Side-chain changes in a minibinder for a Knr4/Smi1-like protein

The starting design was a 92-residue minibinder modelled against a Knr4/Smi1-like domain-containing protein from Granulicella aggregans. All structures and binding outcomes described here were computed, not measured.

Target sequence: MSLLIASSRVSLPTQYLDLLRYSNGGEGPLALEPLWFALYSTSECIELFHSDSAVATSFPGFVFFGTNGGLEMIGFAITTDAPWRIVMLDPIAGTSSCVEIAPDISAFIRQIGVEG

Starting binder sequence: MKELDYSQKVSKEGDTVRIEITINGVKLVQNVPISEIKYKAFTLKELRKLAKQLQKKLSDYSYDEILNTLRIAYMEAIVEMAKLFKDLRELQ

Structure prediction before any mutation:
């Protein structure tokens, strides 16, 4: 956890860090599209959230913390100030495919039912 | 703990995308038709199968270590594929 916080290119929301402490990854259904989620673990996020990662370099306006279980990415849209929207995008279609799936991380966590 | 080395290479060969992942010298190759790329690669179910297969050759590592490395390598492959398809569209 401490290494992730120190190496992350953005200041991660407290509720997202609590999710990582609780589940350290995980997957399940969503009530709304994309209908599925698959979260990265803390160790994976250390690699992905670093400013030098390929994903950060190619998609600088986003911090992806999961997928829909396939190639579509789920993450924070960081082009605006916190709190950040939670979005999904198809990286092959590009950033124009971006859709909002939750208004903030707290709403996303409620959708996946982890806060129980 | 030993870190797993990984690399990835993505190329387009006709109507097929070739995805090559190497984990500590063990190579995995997928050839996926462009029309099927969303459905035939990058699924977590498929990566779990590959991680089990890789563990037979990488027995010093846990399943979770191998799966985590595969997920990172495939994220990088997705990024390279995004660049490749963007470049091809711009060459039209």

The binder's third helix made most of the contacts. It ran from the target's acidic Glu44 and Glu47, across a hydrophobic patch around Val55 and Met73, to a target loop carrying Pro91 and Ile92. Each trial was made on the best design so far, the incumbent, and compared with it.

The first trial was Leu44→Phe + Ile78→Leu + Ala82→Asp. Binder Leu44 had shared a backbone hydrogen bond with target Gly69, Ile78 had touched target Leu71 and Pro91, and Ala82 had met target Phe59 and Pro91. The variant was far less likely to bind, by the model, and no reliable pose emerged. Burying aspartate against nonpolar rings could be costly, but its effect was not isolated.

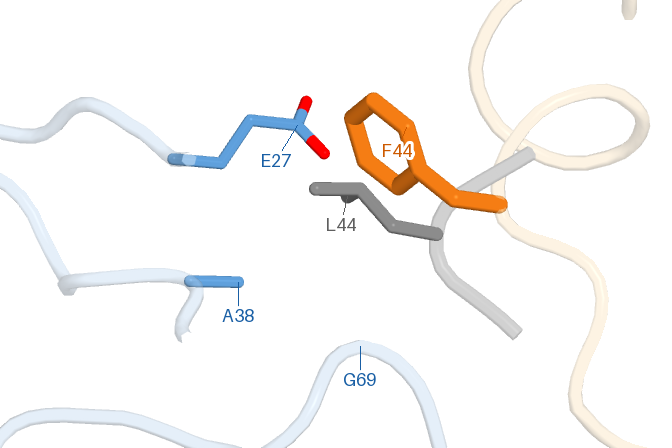
Leu44→Phe overlaid on the earlier pose near target Glu27, Ala38 and Gly69, with the old side chain gray, the new one orange and target residues blue. Throughout, dashed lines are the polar contacts of just the one model drawn; the text counts only contacts that most of the models share.

Next came Arg71→Asn + Glu76→Arg + Phe85→Val. Binder Arg71 had hydrogen-bonded to the backbone of target Ala38 and Leu39, leaned on Tyr40 and formed a salt bridge with Glu44. Binder Glu76 had grazed target Ala54, and Phe85 had rested on target Ile92. The set was predicted to be strongly deleterious, again without a dependable pose. Asparagine lacks arginine's reach and charge, one possible cause.

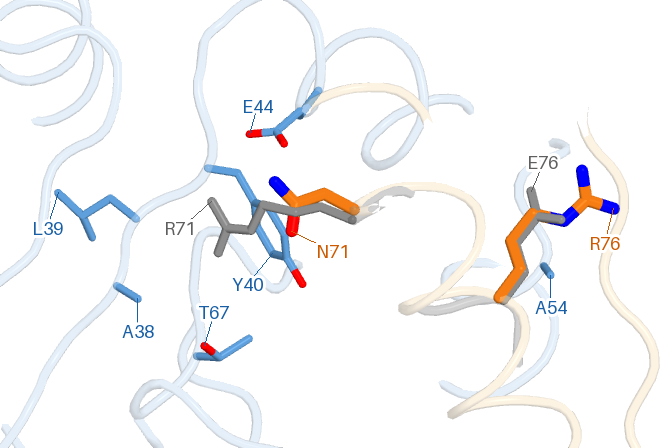
Arg71→Asn and Glu76→Arg overlaid on the earlier pose near target Ala38, Leu39, Tyr40, Glu44 and Ala54.

Val79→Phe enlarged a third-helix residue that lay against target Ala54 and Val55. It was predicted to bind more weakly. The ring additionally reached target Phe59, Phe64, Met73 and Pro91, but binder Arg71 lost its bond to target Ala38, and binder Met75 left target Val55. The extra bulk probably disturbed the helix's seating.

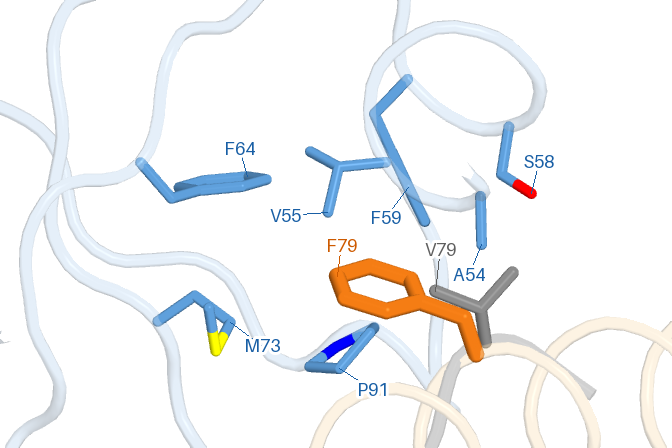
Val79→Phe with target Ala54, Val55, Phe59, Phe64, Met73 and Pro91.

Asn68→Ser shortened a residue earlier in that helix, beside target Glu44. The substitution was predicted to be beneficial and gave a new incumbent. Serine kept the contact and added a hydrogen bond to Glu44, although binder Arg71 lost its bond to target Ala38. The small hydroxyl seemed better placed for the carboxylate than the amide had been.

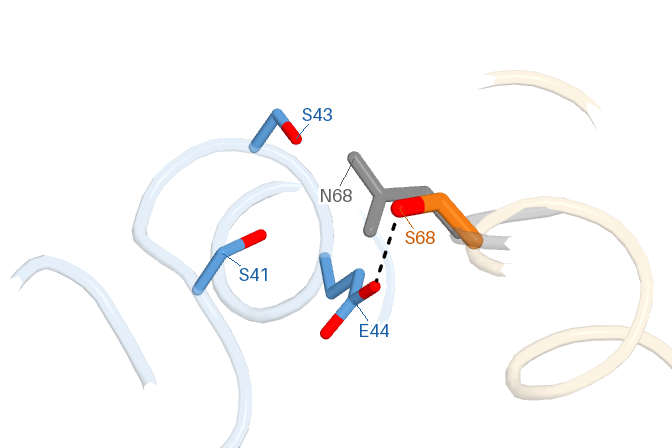
Asn68→Ser with target Ser41, Ser43 and Glu44.

In Tyr6→Arg + Ile72→Val + Tyr74→His, neither binder tyrosine had made steady contact, while Ile72 had touched target Glu44 and Glu47. The variant was predicted to bind more tightly, and all three substitutions were kept. Arg6, on the binder's first strand, formed a salt bridge with target Glu47. Val72 retained its predecessor's contacts, and His74 brushed target Gly70 and Leu71. Binder Arg71 regained target Ala38, and binder Lys38 shifted from target Leu71 to Asp90. The new charge pair may have helped, though it was not tested alone.

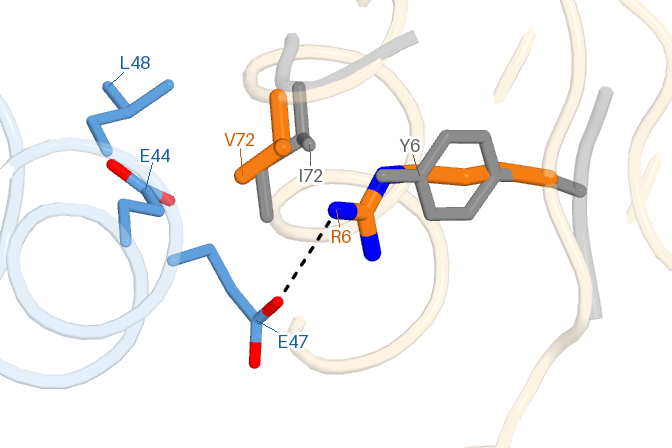
Ile72→Val and Tyr6→Arg with target Glu44, Glu47 and Leu48.

Arg71→Lys + Ala82→Asp + Arg89→Tyr altered the binder's hydrogen-bonding arginine, its alanine against target Phe59 and Pro91, and an arginine bonded to the backbone of target Ile92. Binding was predicted to be much weaker. Lys71 kept the salt bridge to target Glu44 but lost the backbone bonds and target Tyr40. Asp82 only skimmed the target loop, and Tyr89 found no steady partner. Lysine cannot reproduce arginine's fan of hydrogen-bond donors, though any of these losses could have mattered.

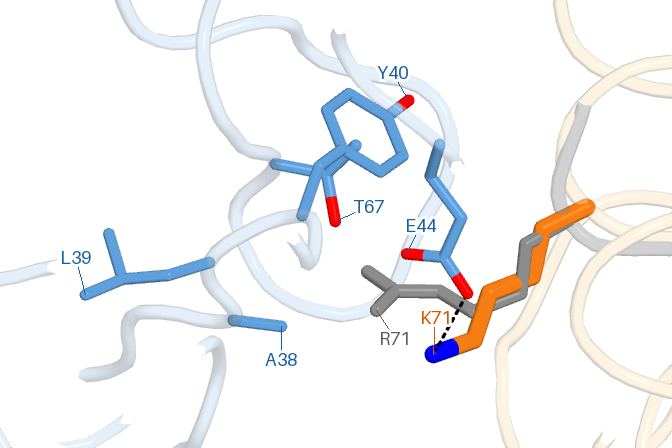
Arg71→Lys with target Ala38, Leu39, Tyr40 and Glu44.

Ala41→Thr + Arg71→Glu + Val79→Ala followed. Binder Ala41, in a loop, had touched target Leu71, while Arg71 and Val79 held their original contacts. By the model, this design was much less likely to bind. Thr41 and Ala79 kept their partners, but Glu71 lost the backbone bonds and put a negative charge beside target Glu44. That repulsion was the most evident suspect.

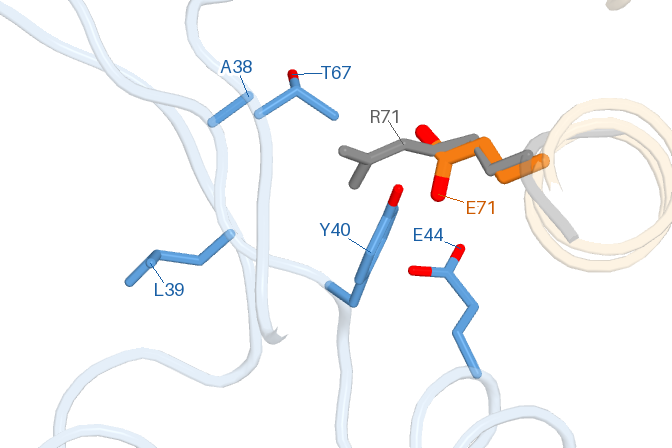
Arg71→Glu with target Ala38, Leu39, Tyr40 and Glu44.

Ile37→Val + Lys38→Phe + Lys83→Glu involved the binder's first helix, where Ile37 had met target Ile92 and Lys38 had formed a salt bridge with target Asp90. Binder Lys83 had lightly touched target Ser58. The combination was predicted to be highly deleterious. Val37 left Ile92, and Phe38 stayed against Asp90 with no charge to offer. A new hydrogen bond from Glu83 to Ser58 apparently could not compensate.

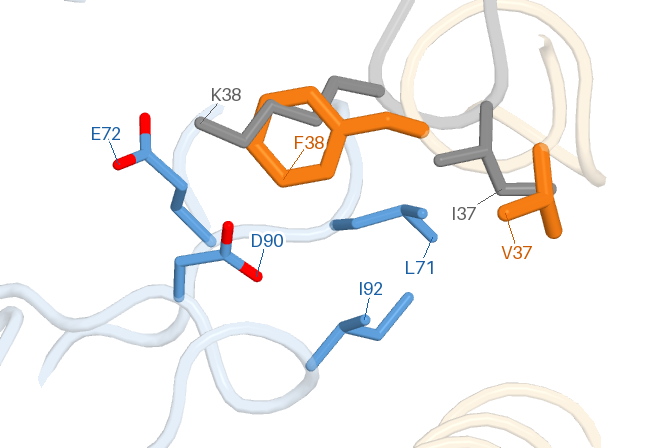
Lys38→Phe and Ile37→Val with target Leu71, Glu72, Asp90 and Ile92.

Ser68→Val + Ile78→Thr + Arg89→Leu spanned the third helix. Ser68 had hydrogen-bonded to target Glu44 and Arg89 to target Ile92, while Ile78 had nestled against target Leu71, Met73 and Pro91. The variant was predicted to bind far more weakly. Both hydrogen bonds disappeared, and Thr78 lost Met73. Removing donors while making a hydrophobic contact more polar plausibly hurt on both fronts.

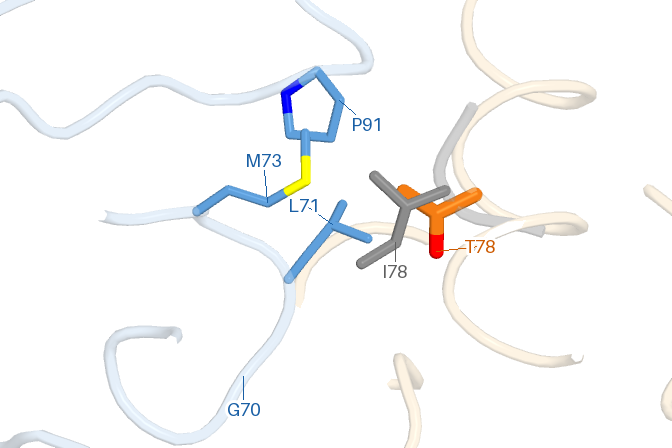
Ile78→Thr with target Gly70, Leu71, Met73 and Pro91.

Met75→Ala trimmed a central binder residue that had touched target Tyr40, Leu48, Val55 and Met73. It was predicted to be neutral, and the incumbent stayed. Alanine retained only Leu48, while binder Val79 gained target Ser58 and binder Lys38 moved toward target Glu72. The contacts did not explain why so much side chain was dispensable.

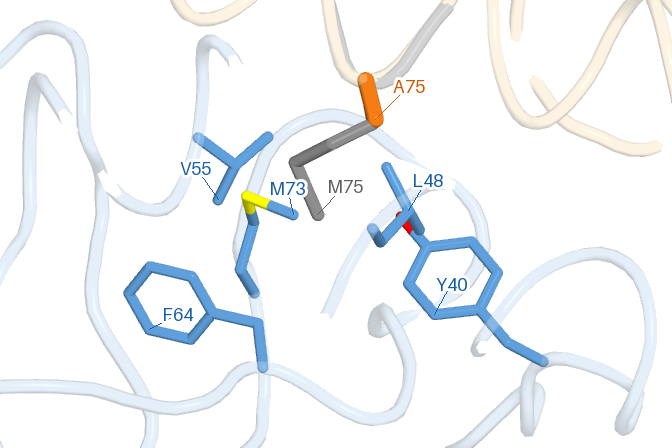
Met75→Ala with target Tyr40, Leu48, Val55 and Met73.

Ile37→Asp + Leu44→Tyr + Ala82→Val changed binder residues that had faced, respectively, target Ile92, Gly69, and Phe59 with Pro91. The model made this variant less likely to bind. Tyr44 kept its backbone bond and added target Glu27 and Ala38, while Val82 added Ile92. However, Asp37 had no steady contact, and neighbouring Lys38 lost its salt bridge to target Asp90. Loosening the first helix's hold may have outweighed the added packing.

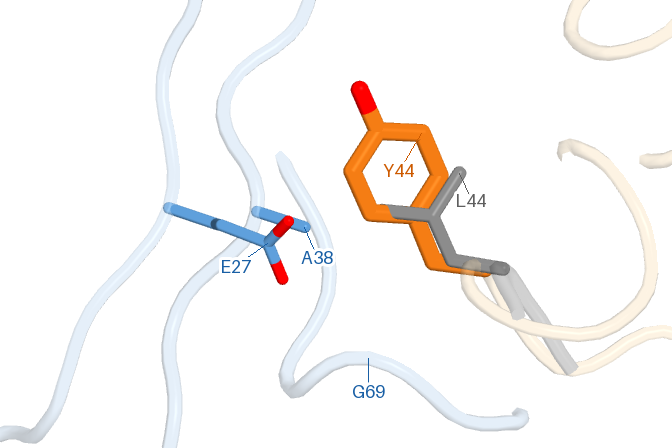
Leu44→Tyr with target Glu27, Ala38 and Gly69.

Then came Arg48→Lys + Leu50→Ile + Met81→Leu. In the binder's second helix, Arg48 had paired with target Glu27 and Leu50 had lacked steady contact. Met81, in the third, had touched target Leu71 and Ile92. The set was predicted to be beneficial and became the incumbent. Lys48 preserved the salt bridge, Ile50 still had no partner, and Leu81 kept only Leu71. These contacts offered no clear reason for the gain.

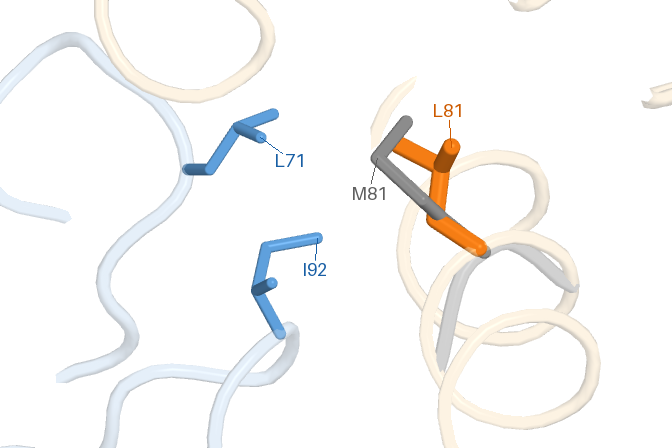
Met81→Leu with target Leu71 and Ile92.

Val72→Arg + Ile78→Leu + Ala82→Trp replaced binder Val72 beside target Glu44 and Glu47, Ile78 against target Leu71, Met73 and Pro91, and Ala82 against target Phe59 and Pro91. Much weaker binding was predicted. Arg72 formed a salt bridge with Glu47, Leu78 kept the same neighbours, and Trp82 added target Ser58. Yet binder Glu76 came close to the like-charged Glu47, and binder Arg71 lost packing against target Glu44. The larger residues may have nudged the helix out of place.

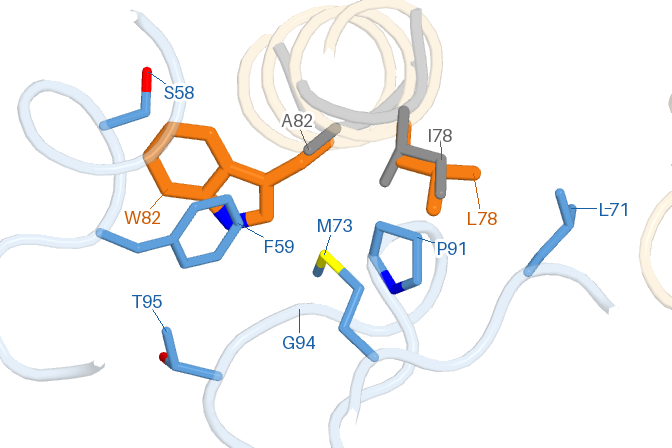
Ile78→Leu and Ala82→Trp with target Ser58, Phe59, Leu71, Met73 and Pro91.

Val79→Ile added one carbon to the binder side chain facing target Ala54 and Val55. It was predicted to be deleterious. Isoleucine kept both contacts and reached target Phe59. Together with the phenylalanine result, this suggested little room for anything larger than valine.

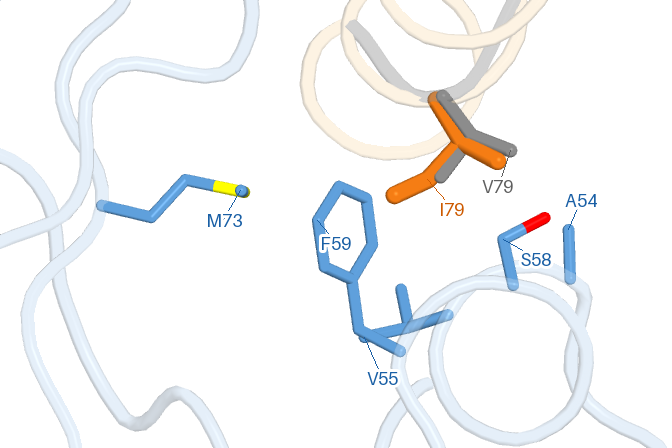
Val79→Ile with target Ala54, Val55, Ser58, Phe59 and Met73.

Phe85→Val, now on its own, removed the binder's ring from target Ile92. The variant was far less likely to bind, by the model. Valine still touched Ile92, but binder Leu81 swung from target Leu71 to Ile92, and binder Lys38 lost a salt bridge to target Glu72. The broad ring probably covered Ile92 and braced its surroundings in a way valine could not.

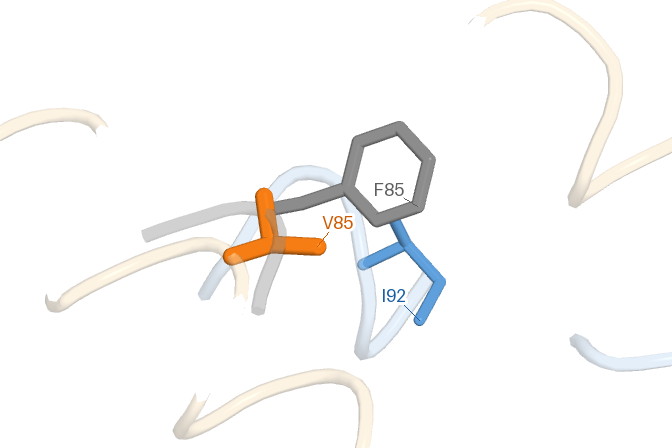
Phe85→Val with target Ile92.

Glu46→Leu + Met75→Ala + Phe85→Val combined a second-helix position lacking steady contact with the methionine on the hydrophobic patch and the ring on target Ile92. It was predicted to bind much more weakly. Leu46 found no partner, Ala75 kept only target Leu48, and Val85 remained on Ile92, while binder Ile37 and Ala41 lost their contacts. Given the single substitutions, losing Phe85 was probably enough to explain the drop.

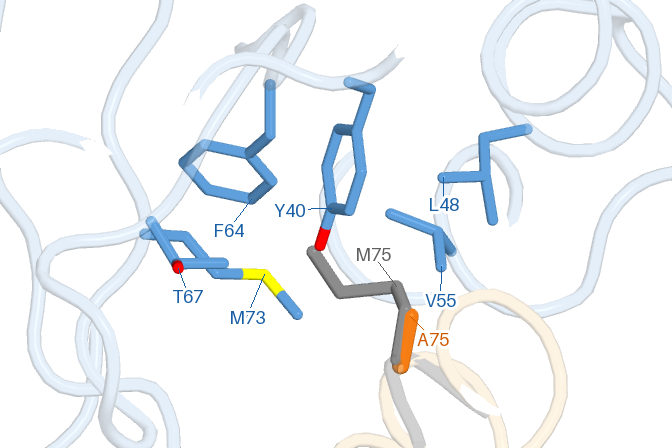
Met75→Ala with target Tyr40, Leu48, Val55, Thr67 and Met73.

The best design overall carried Tyr6→Arg + Arg48→Lys + Leu50→Ile + Asn68→Ser + Ile72→Val + Tyr74→His + Met81→Leu. It was predicted to bind far more tightly than the start, with a confidently modelled interface.

Final binder sequence: MKELDRSQKVSKEGDTVRIEITINGVKLVQNVPISEIKYKAFTLKELKKIAKQLQKKLSDYSYDEILSTLRVAHMEAIVELAKLFKDLRELQ

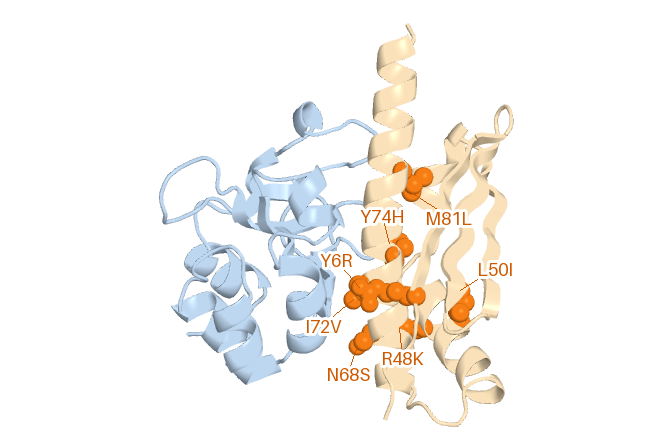
The final complex, with the target pale blue, the binder pale orange and side chains that differ from the start as orange spheres.

For this target, the predictions favor a helix with suitably sized nonpolar residues, flanked by partners for the target's acids. Single substitutions gave the clearest evidence: serine over asparagine at binder position 68 for target Glu44, valine over larger residues at 79 for target Ala54 and Val55, and phenylalanine over valine at 85 for target Ile92. Position 75 tolerated alanine despite its central location.

Less directly, the combined trials favor binder Arg71 for target Glu44 and the nearby backbone, and Arg89 for the backbone of target Ile92. They also support positive charges at binder positions 6, 38 and 48, facing target Glu47, Asp90 and Glu27 respectively, with isoleucine at 37 and 78 and alanine at 82. The changes to avoid, by the model, are acids at binder positions 37, 71 and 82, extra bulk at 79 and probably 82, and trading the ring at 85 for a small side chain.